# Editing a nanobody against a Rieske domain-containing protein

The starting design is a 126-residue nanobody that rests all three binding loops, CDR1, CDR2 and CDR3, on a Rieske domain-containing protein from Bacillales. Every structure and outcome here is computed, so binding is predicted rather than measured.

Target: MQEVVCQKDDLQPGEMMESTFGRHSIVVCRSSNGEYYAFMNRCIHQGAPLSKGKLCGAPEPTDNVGEYNFVKEGDILRCPWHGREFDITNKGCMLANEKLKLKDFKVMVEEDNVIVYK

Starting nanobody: QVQLQESGGGLVMTGGSLRLSCAVSGRTRKLNAAAWFRQAPGKEREFVSGMEWVKGRTYSADSVKDRFTISRDKTKNTVYLQMNSLKPEDTAVYYCAATFSVVFPGEWVEGNFEYWGQGTQVTVSS

The predicted pose of the binder on its target:
Amino acid sequence: MQEVVCQKDDLQPGEMMESTFGRHSIVVCRSSNGEYYAFMNRCIHQGAPLSKGKLCGAPEPTDNVGEYNFVKEGDILRCPWHGREFDITNKGCMLANEKLKLKDFKVMVEEDNVIVYK
Amino acid sequence: QVQLQESGGGLVMTGGSLRLSCAVSGRTRKLNAAAWFRQAPGKEREFVSGMEWVKGRTYSADSVKDRFTISRDKTKNTVYLQMNSLKPEDTAVYYCAATFSVVFPGEWVEGNFEYWGQGTQVTVSS
């Protein structure tokens, strides 16, 4: 099973959008390096709609107390309800516990079409 | 950030046809669905016809599904409603609506749409 879920130009790097694949709500993400990823539009905790979250960076401590730098800007999907964070470039694995991951889908780009496979 | 403008309304005889247009402008990337709603005097706004933006799948209310057809022109960001075999009961203000959210069957209700046009009057006379 495969479906066109959006066009390439629908997303800039660091953006995401809701779409469908079959009867499922999915979230389509474009990473900082321009690659496309897709996940079930439900967080592993309580099923929050991930498309209502944000693509951001991973926090990294600095030399100053209470200060954080962010790395991988645009590559971390933050859940809107509880702030759980997932690396979209690493199959949707949770930053805090890599044994937990989002349901991901295979994505390919053909010409101007972003295509999701089961 | 999305603006919708309807046009094409007017007076038409029973059995006639009209084509409504809805120009969609502004930040239209990631649009997921567009729809037509209508409101007759003294009645609540009701769903008429809707379309998934990317896949083009369409849905219509039972009262119009054999007579009205929704379509779009992707290059112009314009949504159309072709209304055939018009009846006096179709007299209403017709509104175009759009959303960035996915709309599943059963969810084609006004509360699921964020952006609305100002409406265009359709009057069907005997």

Numbering runs sequentially along each chain, not by an antibody scheme. In CDR1, Arg29 and Lys30 cover the target's Asp10, Leu11 and Glu15 to Met17, while Asn32 meets its Glu18. In CDR2, Val54 touches the target's Cys6, and Lys55 links its Glu3 and Thr20. In CDR3, Val102 and Phe104 lie along the target's Glu18 to Thr20, Arg23 and Ser25.

Each step edits the current lead, initially this design, and is compared with it.

## Tyrosine in place of Lys55, asparagine in place of Val102

What follows from editing CDR2 and CDR3 together? Predicted binding is much weaker, with no reliable pose. Tyrosine cannot keep Lys55's salt bridge to the target's Glu3, and polar asparagine may pack less well than valine along its Glu18 to Thr20. Either could be responsible.

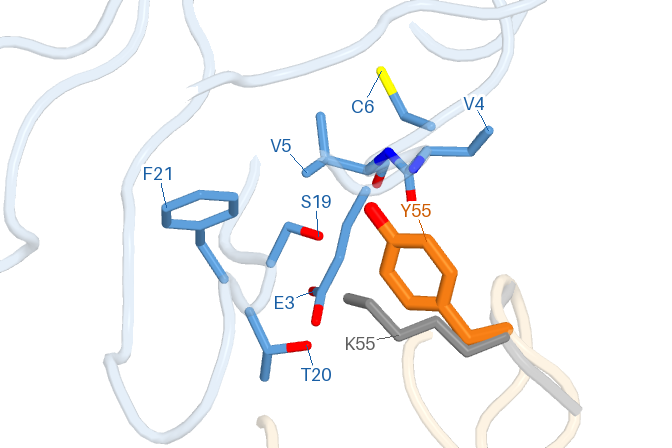
Tyrosine (orange) in place of Lys55 (gray), overlaid on the earlier pose near the target's Glu3 and Thr20 (blue). Each close-up shows one of several predicted models, with close polar atoms joined by dashes; the text goes by what most predictions agree on, which may be fewer bonds.

## Serine in place of Arg29, asparagine in place of Phe104

How do two small polar residues fare? The variant is predicted to bind far worse and cannot be placed confidently. It gives up both arginine's salt bridge to the target's Glu15 and the ring lying on its Thr20, Arg23 and Ser25.

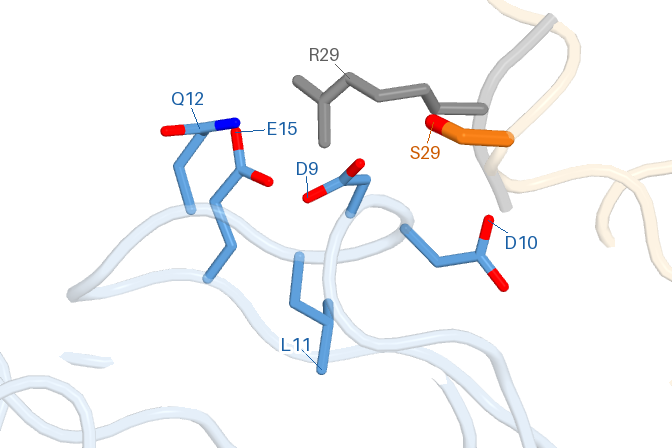
Serine in place of Arg29, overlaid on the earlier pose near the target's Asp10 and Glu15.

## Glutamate in place of Phe104

Does an acid suit this CDR3 position? Predicted affinity is much lower, and the pose is uncertain. Although the target's Arg23 offers an opposite charge, this patch seems to prefer a broad ring to pack against.

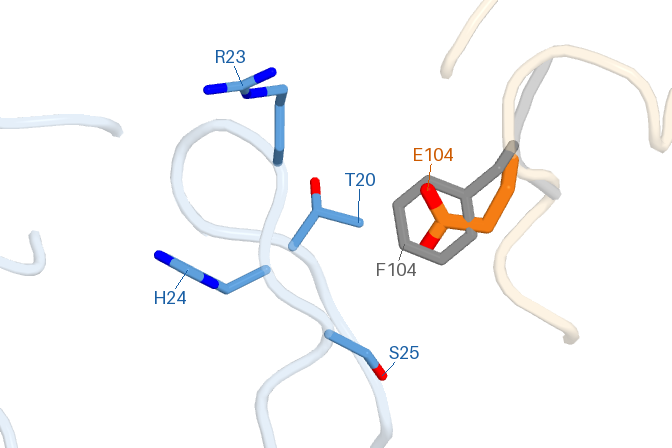
Glutamate in place of Phe104, beside the target's Thr20, Arg23 and Ser25.

## Tryptophan in place of Val54

What does a large ring do in CDR2? It underperforms badly in silico, leaving no dependable pose. Valine sits against the target's Cys6, where tryptophan probably lacks room.

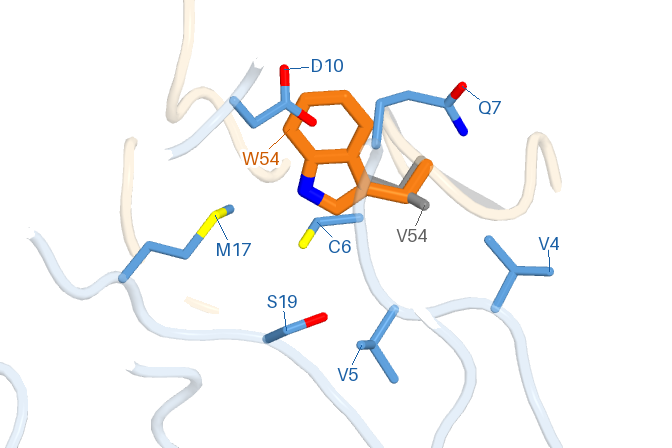
Tryptophan in place of Val54, near the target's Val5, Cys6 and Met17.

## Arginine in place of Lys30, histidine in place of Phe104

Are these look-alike residues interchangeable? The variant is expected to be a weaker binder, and its placement is unclear. Arginine brings a bulkier tip to the target's Leu11 and Met17, while histidine offers its Arg23 a smaller, more polar ring. Their effects cannot be separated.

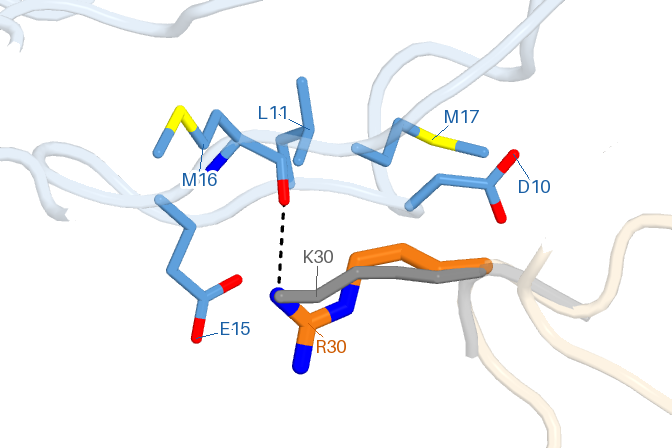
Arginine in place of Lys30, near the target's Leu11, Met16 and Met17.

## Isoleucine in place of Val54, tryptophan in place of Phe104

What if both hydrophobic side chains grow? Predicted binding is stronger, and this becomes the current lead. Ile54 rests on the target's Val5, where valine touched Cys6. Trp104 keeps phenylalanine's partners and adds the target's His24. Either extra surface may help.

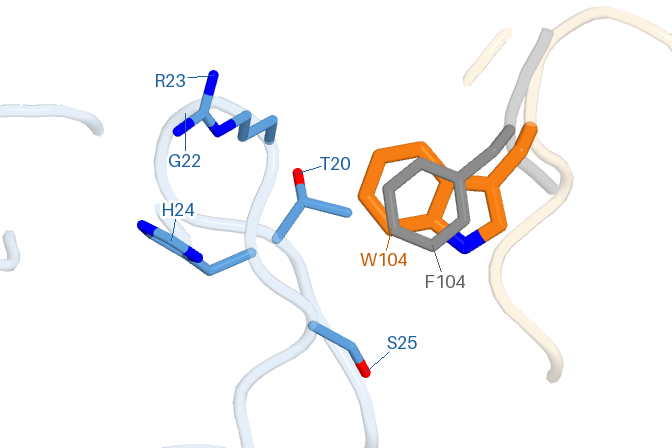
Tryptophan in place of Phe104, with the target's Thr20, Arg23, His24 and Ser25.

## Tyrosine in place of Arg29

Can a ring stand in for a charge in CDR1? Predicted affinity is lower. Tyrosine hydrogen-bonds to the target's Glu15, but the salt bridge goes, as do contacts with its Asp10 and Gln12. The neighboring binder residue, Lys30, also loses the target's Met16 and Met17.

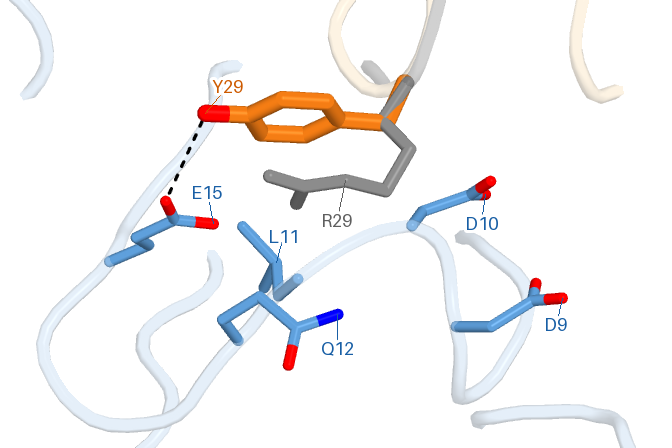
Tyrosine in place of Arg29, near the target's Asp10, Gln12 and Glu15.

## Glutamine in place of Ile54, valine in place of Lys55

What if CDR2's polar and hydrophobic positions trade character? The design is predicted to bind much worse, with no settled pose. Glutamine brings an amide to the target's greasy Val5, and valine cannot reproduce lysine's bonds to its Glu3 and Thr20.

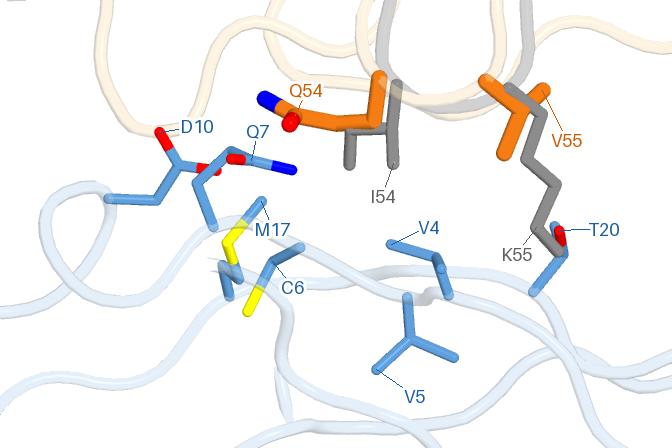
Glutamine and valine in place of Ile54 and Lys55, overlaid on the earlier pose near the target's Val5 and Thr20.

## Glycine in place of Lys30

What happens without this CDR1 side chain? The variant outperforms the current lead in silico and replaces it. Lysine lay on the target's Leu11 and Met17 and bonded to its Met16 backbone, whereas glycine only grazes Asp10 and Met17. The binder's Arg29 loses its bond to the Asp10 backbone, but its Arg27 gains a salt bridge with the target's Glu15. Perhaps the loop settles more comfortably.

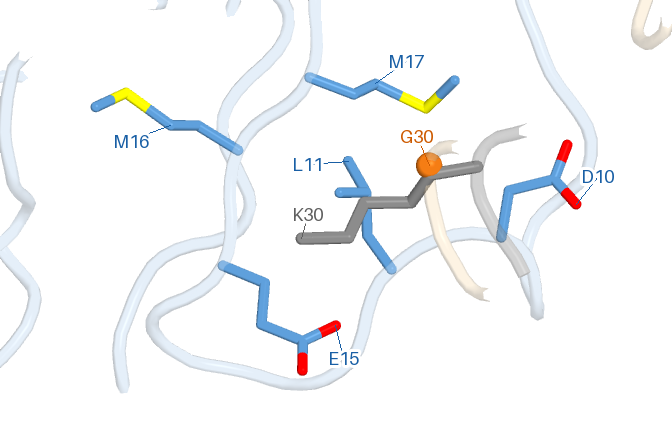
Glycine in place of Lys30, near the target's Asp10, Glu15 and Met17.

## Phenylalanine in place of Trp53

How does a smaller ring fare in CDR2? Predicted affinity is higher, so this edit is carried forward too. Neither ring steadily touches the target, suggesting an indirect effect. The binder's Ile54 trades the target's Cys6 for Ser19, and its framework Lys74 gains a salt bridge with the target's Asp10.

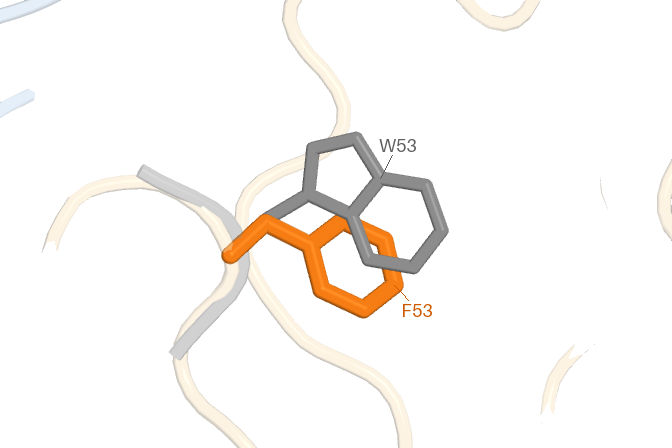
Phenylalanine in place of Trp53, with no target residue close enough to draw.

## Tyrosine in place of Gly30

What does a ring bring to this part of CDR1? Predicted binding is far weaker, and no trustworthy pose emerges. Tyrosine may crowd the target's Asp10 and Met17, which glycine merely brushes, or restrict the loop's shape.

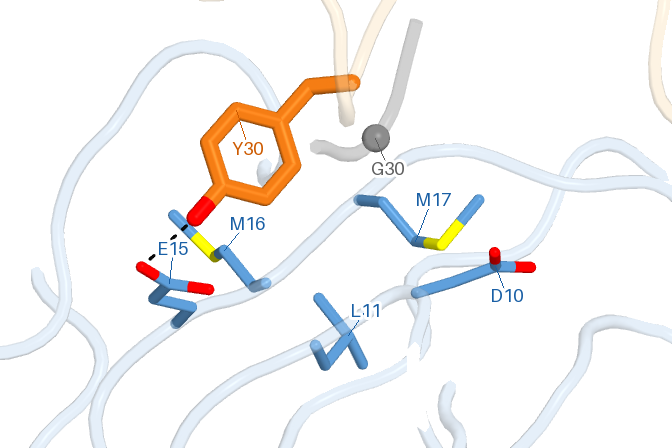
Tyrosine in place of Gly30, near the target's Asp10 and Met17.

## Leucine in place of Ile54, methionine in place of Lys55

Do similar-sized residues serve in CDR2? This is expected to be a much weaker binder, without a clear pose. Leucine branches differently against the target's Val5, Met17 and Ser19. Methionine lacks the charged amine that held its Glu3 and Thr20. Both changes could matter.

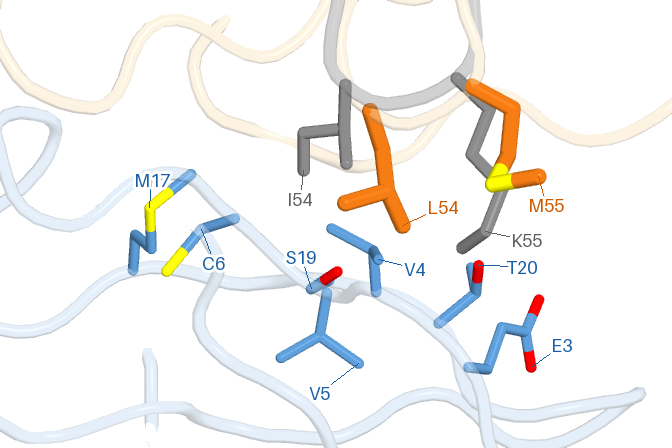
Leucine and methionine in place of Ile54 and Lys55, overlaid on the earlier pose near the target's Glu3, Val5 and Thr20.

## Isoleucine in place of Arg29

Does a branched hydrocarbon suit this CDR1 position? Predicted affinity is far lower. Isoleucine touches the target's Leu11 and Glu15 but cannot form arginine's salt bridge. CDR2 also loses contacts with the target's Met17, Ser19 and Thr20 backbone, suggesting that the charge helps seat the whole nanobody.

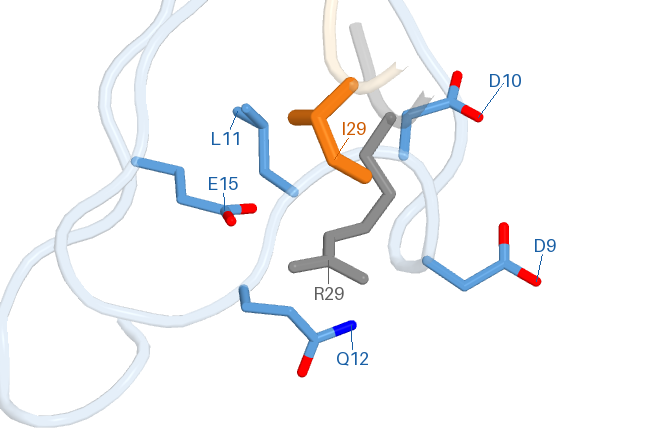
Isoleucine in place of Arg29, beside the target's Leu11 and Glu15.

## Alanine in place of Asn32

What comes of trimming this CDR1 amide? The design is predicted to bind worse. Asparagine hydrogen-bonds to the backbone of the target's Glu18, which alanine's methyl group cannot do, and no steady contact remains.

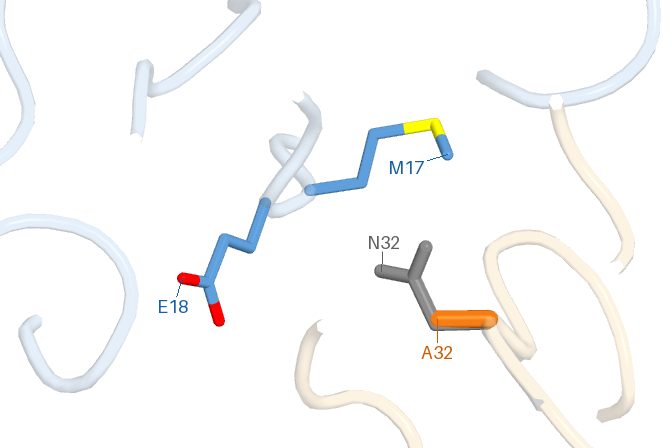
Alanine in place of Asn32, near the target's Met17 and Glu18.

## Tyrosine in place of Val102, aspartate in place of Glu114

What if one CDR3 residue grows and another shortens? The pair underperforms in silico. Tyrosine keeps the backbone bond to the target's Glu18 but loses its Ser19. Aspartate drops the salt bridge to the target's Lys52, probably for lack of reach. CDR2 also sheds contacts, although the binder's Arg29 gains a bond to the target's Gln12.

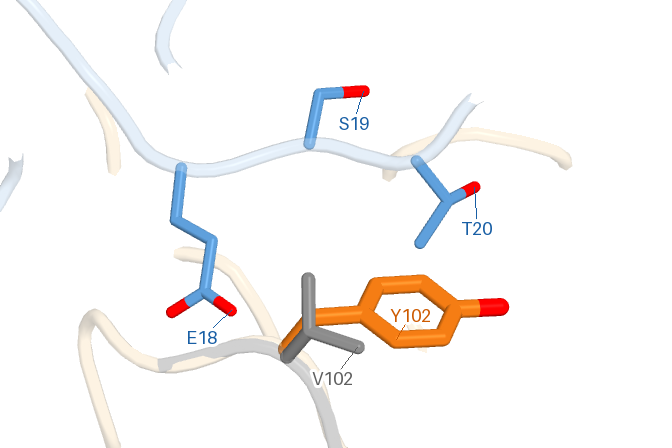
Tyrosine in place of Val102, along the target's Glu18, Ser19 and Thr20.

## Tryptophan in place of Ile54

How does this ring fare with Phe53 as its CDR2 neighbor? Predicted binding is much weaker, and the pose is again unresolved. The space isoleucine fills among the target's Val5, Met17 and Ser19 appears too tight.

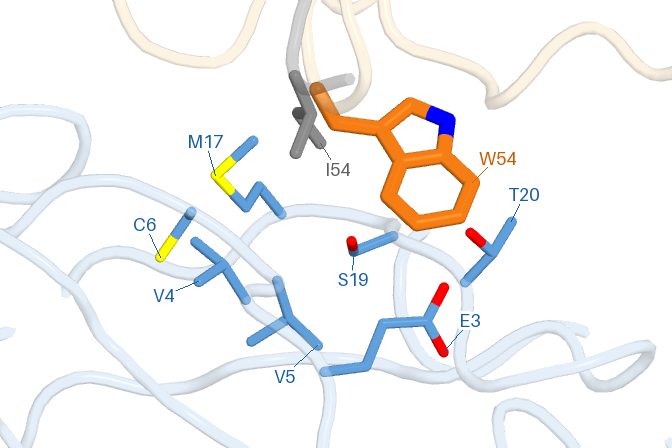
Tryptophan in place of Ile54, overlaid on the earlier pose near the target's Val5, Met17 and Ser19.

## Leucine in place of Ser101

Does extra hydrophobic surface suit this CDR3 site? The variant is predicted to bind far worse. Serine's hydroxyl bonds to the target's Lys52, while leucine only skims that residue and Glu18. Such charged surroundings probably favor a small polar group.

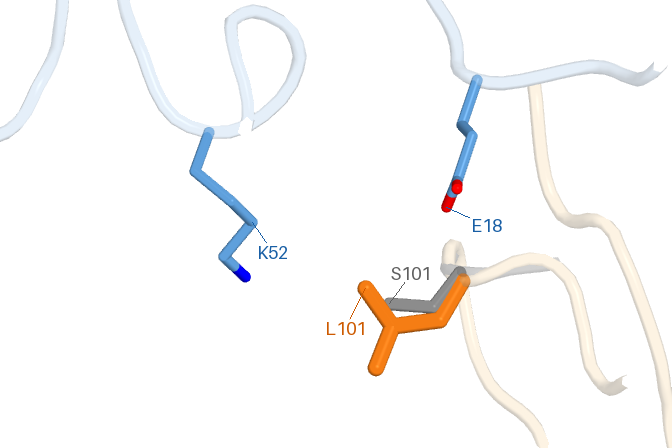
Leucine in place of Ser101, near the target's Glu18 and Lys52.

## Threonine in place of Ala34, leucine in place of Trp104

What follows from these two branched residues? Predicted affinity is much lower. CDR1 position 34 makes no steady contact either way. Leucine retains only a glancing touch on the target's Thr20, and the binder's Lys55 loses its bond to that residue's backbone. The missing ring is the likelier cause, though threonine could act indirectly.

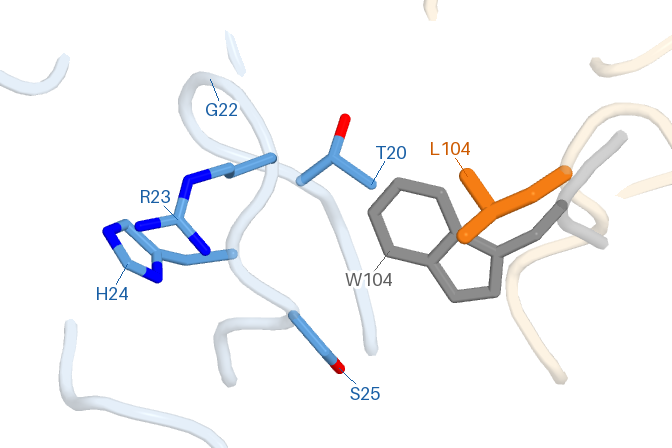
Leucine in place of Trp104, near the target's Thr20, Arg23, His24 and Ser25.

## What this target wants from a binder

The best design carries Gly30, Phe53, Ile54 and Trp104. It is predicted to bind far better than the start, with a confidently modelled interface.

Final nanobody: QVQLQESGGGLVMTGGSLRLSCAVSGRTRGLNAAAWFRQAPGKEREFVSGMEFIKGRTYSADSVKDRFTISRDKTKNTVYLQMNSLKPEDTAVYYCAATFSVVWPGEWVEGNFEYWGQGTQVTVSS

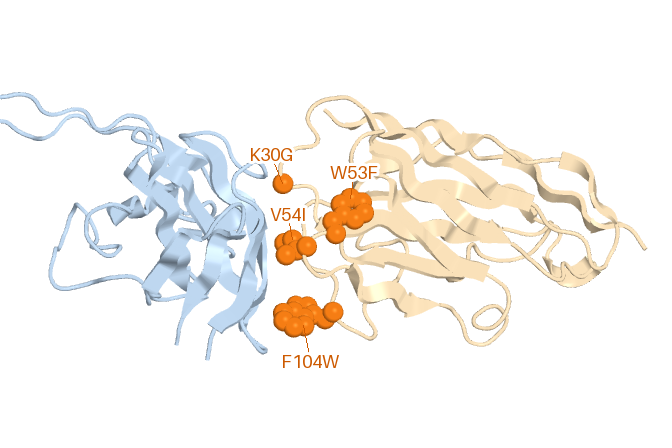
The final complex, with the target pale blue, the binder pale orange and side chains that differ from the start as orange spheres.

The predictions favor positive charges facing the target's acids: binder Arg29 at Glu15, Lys55 at Glu3, and Lys74 at Asp9 and Asp10. Lys55 was never edited alone, and Lys74 not at all. They also favor polar partners, with Asn32 meeting the target's Glu18 backbone and Ser101 and Glu114 meeting its Lys52.

For packing, they favor compact, branched Ile54 and Val102 around the target's Ser19, and a broad aromatic at binder position 104 across its Thr20 and Arg23 to Ser25. Glycine at binder position 30 and phenylalanine at 53 seem to help indirectly.

The predictions argue against large rings at binder positions 30 and 54, uncharged residues at 29, removing the polar groups at 32 or 101, and giving up the ring at 104.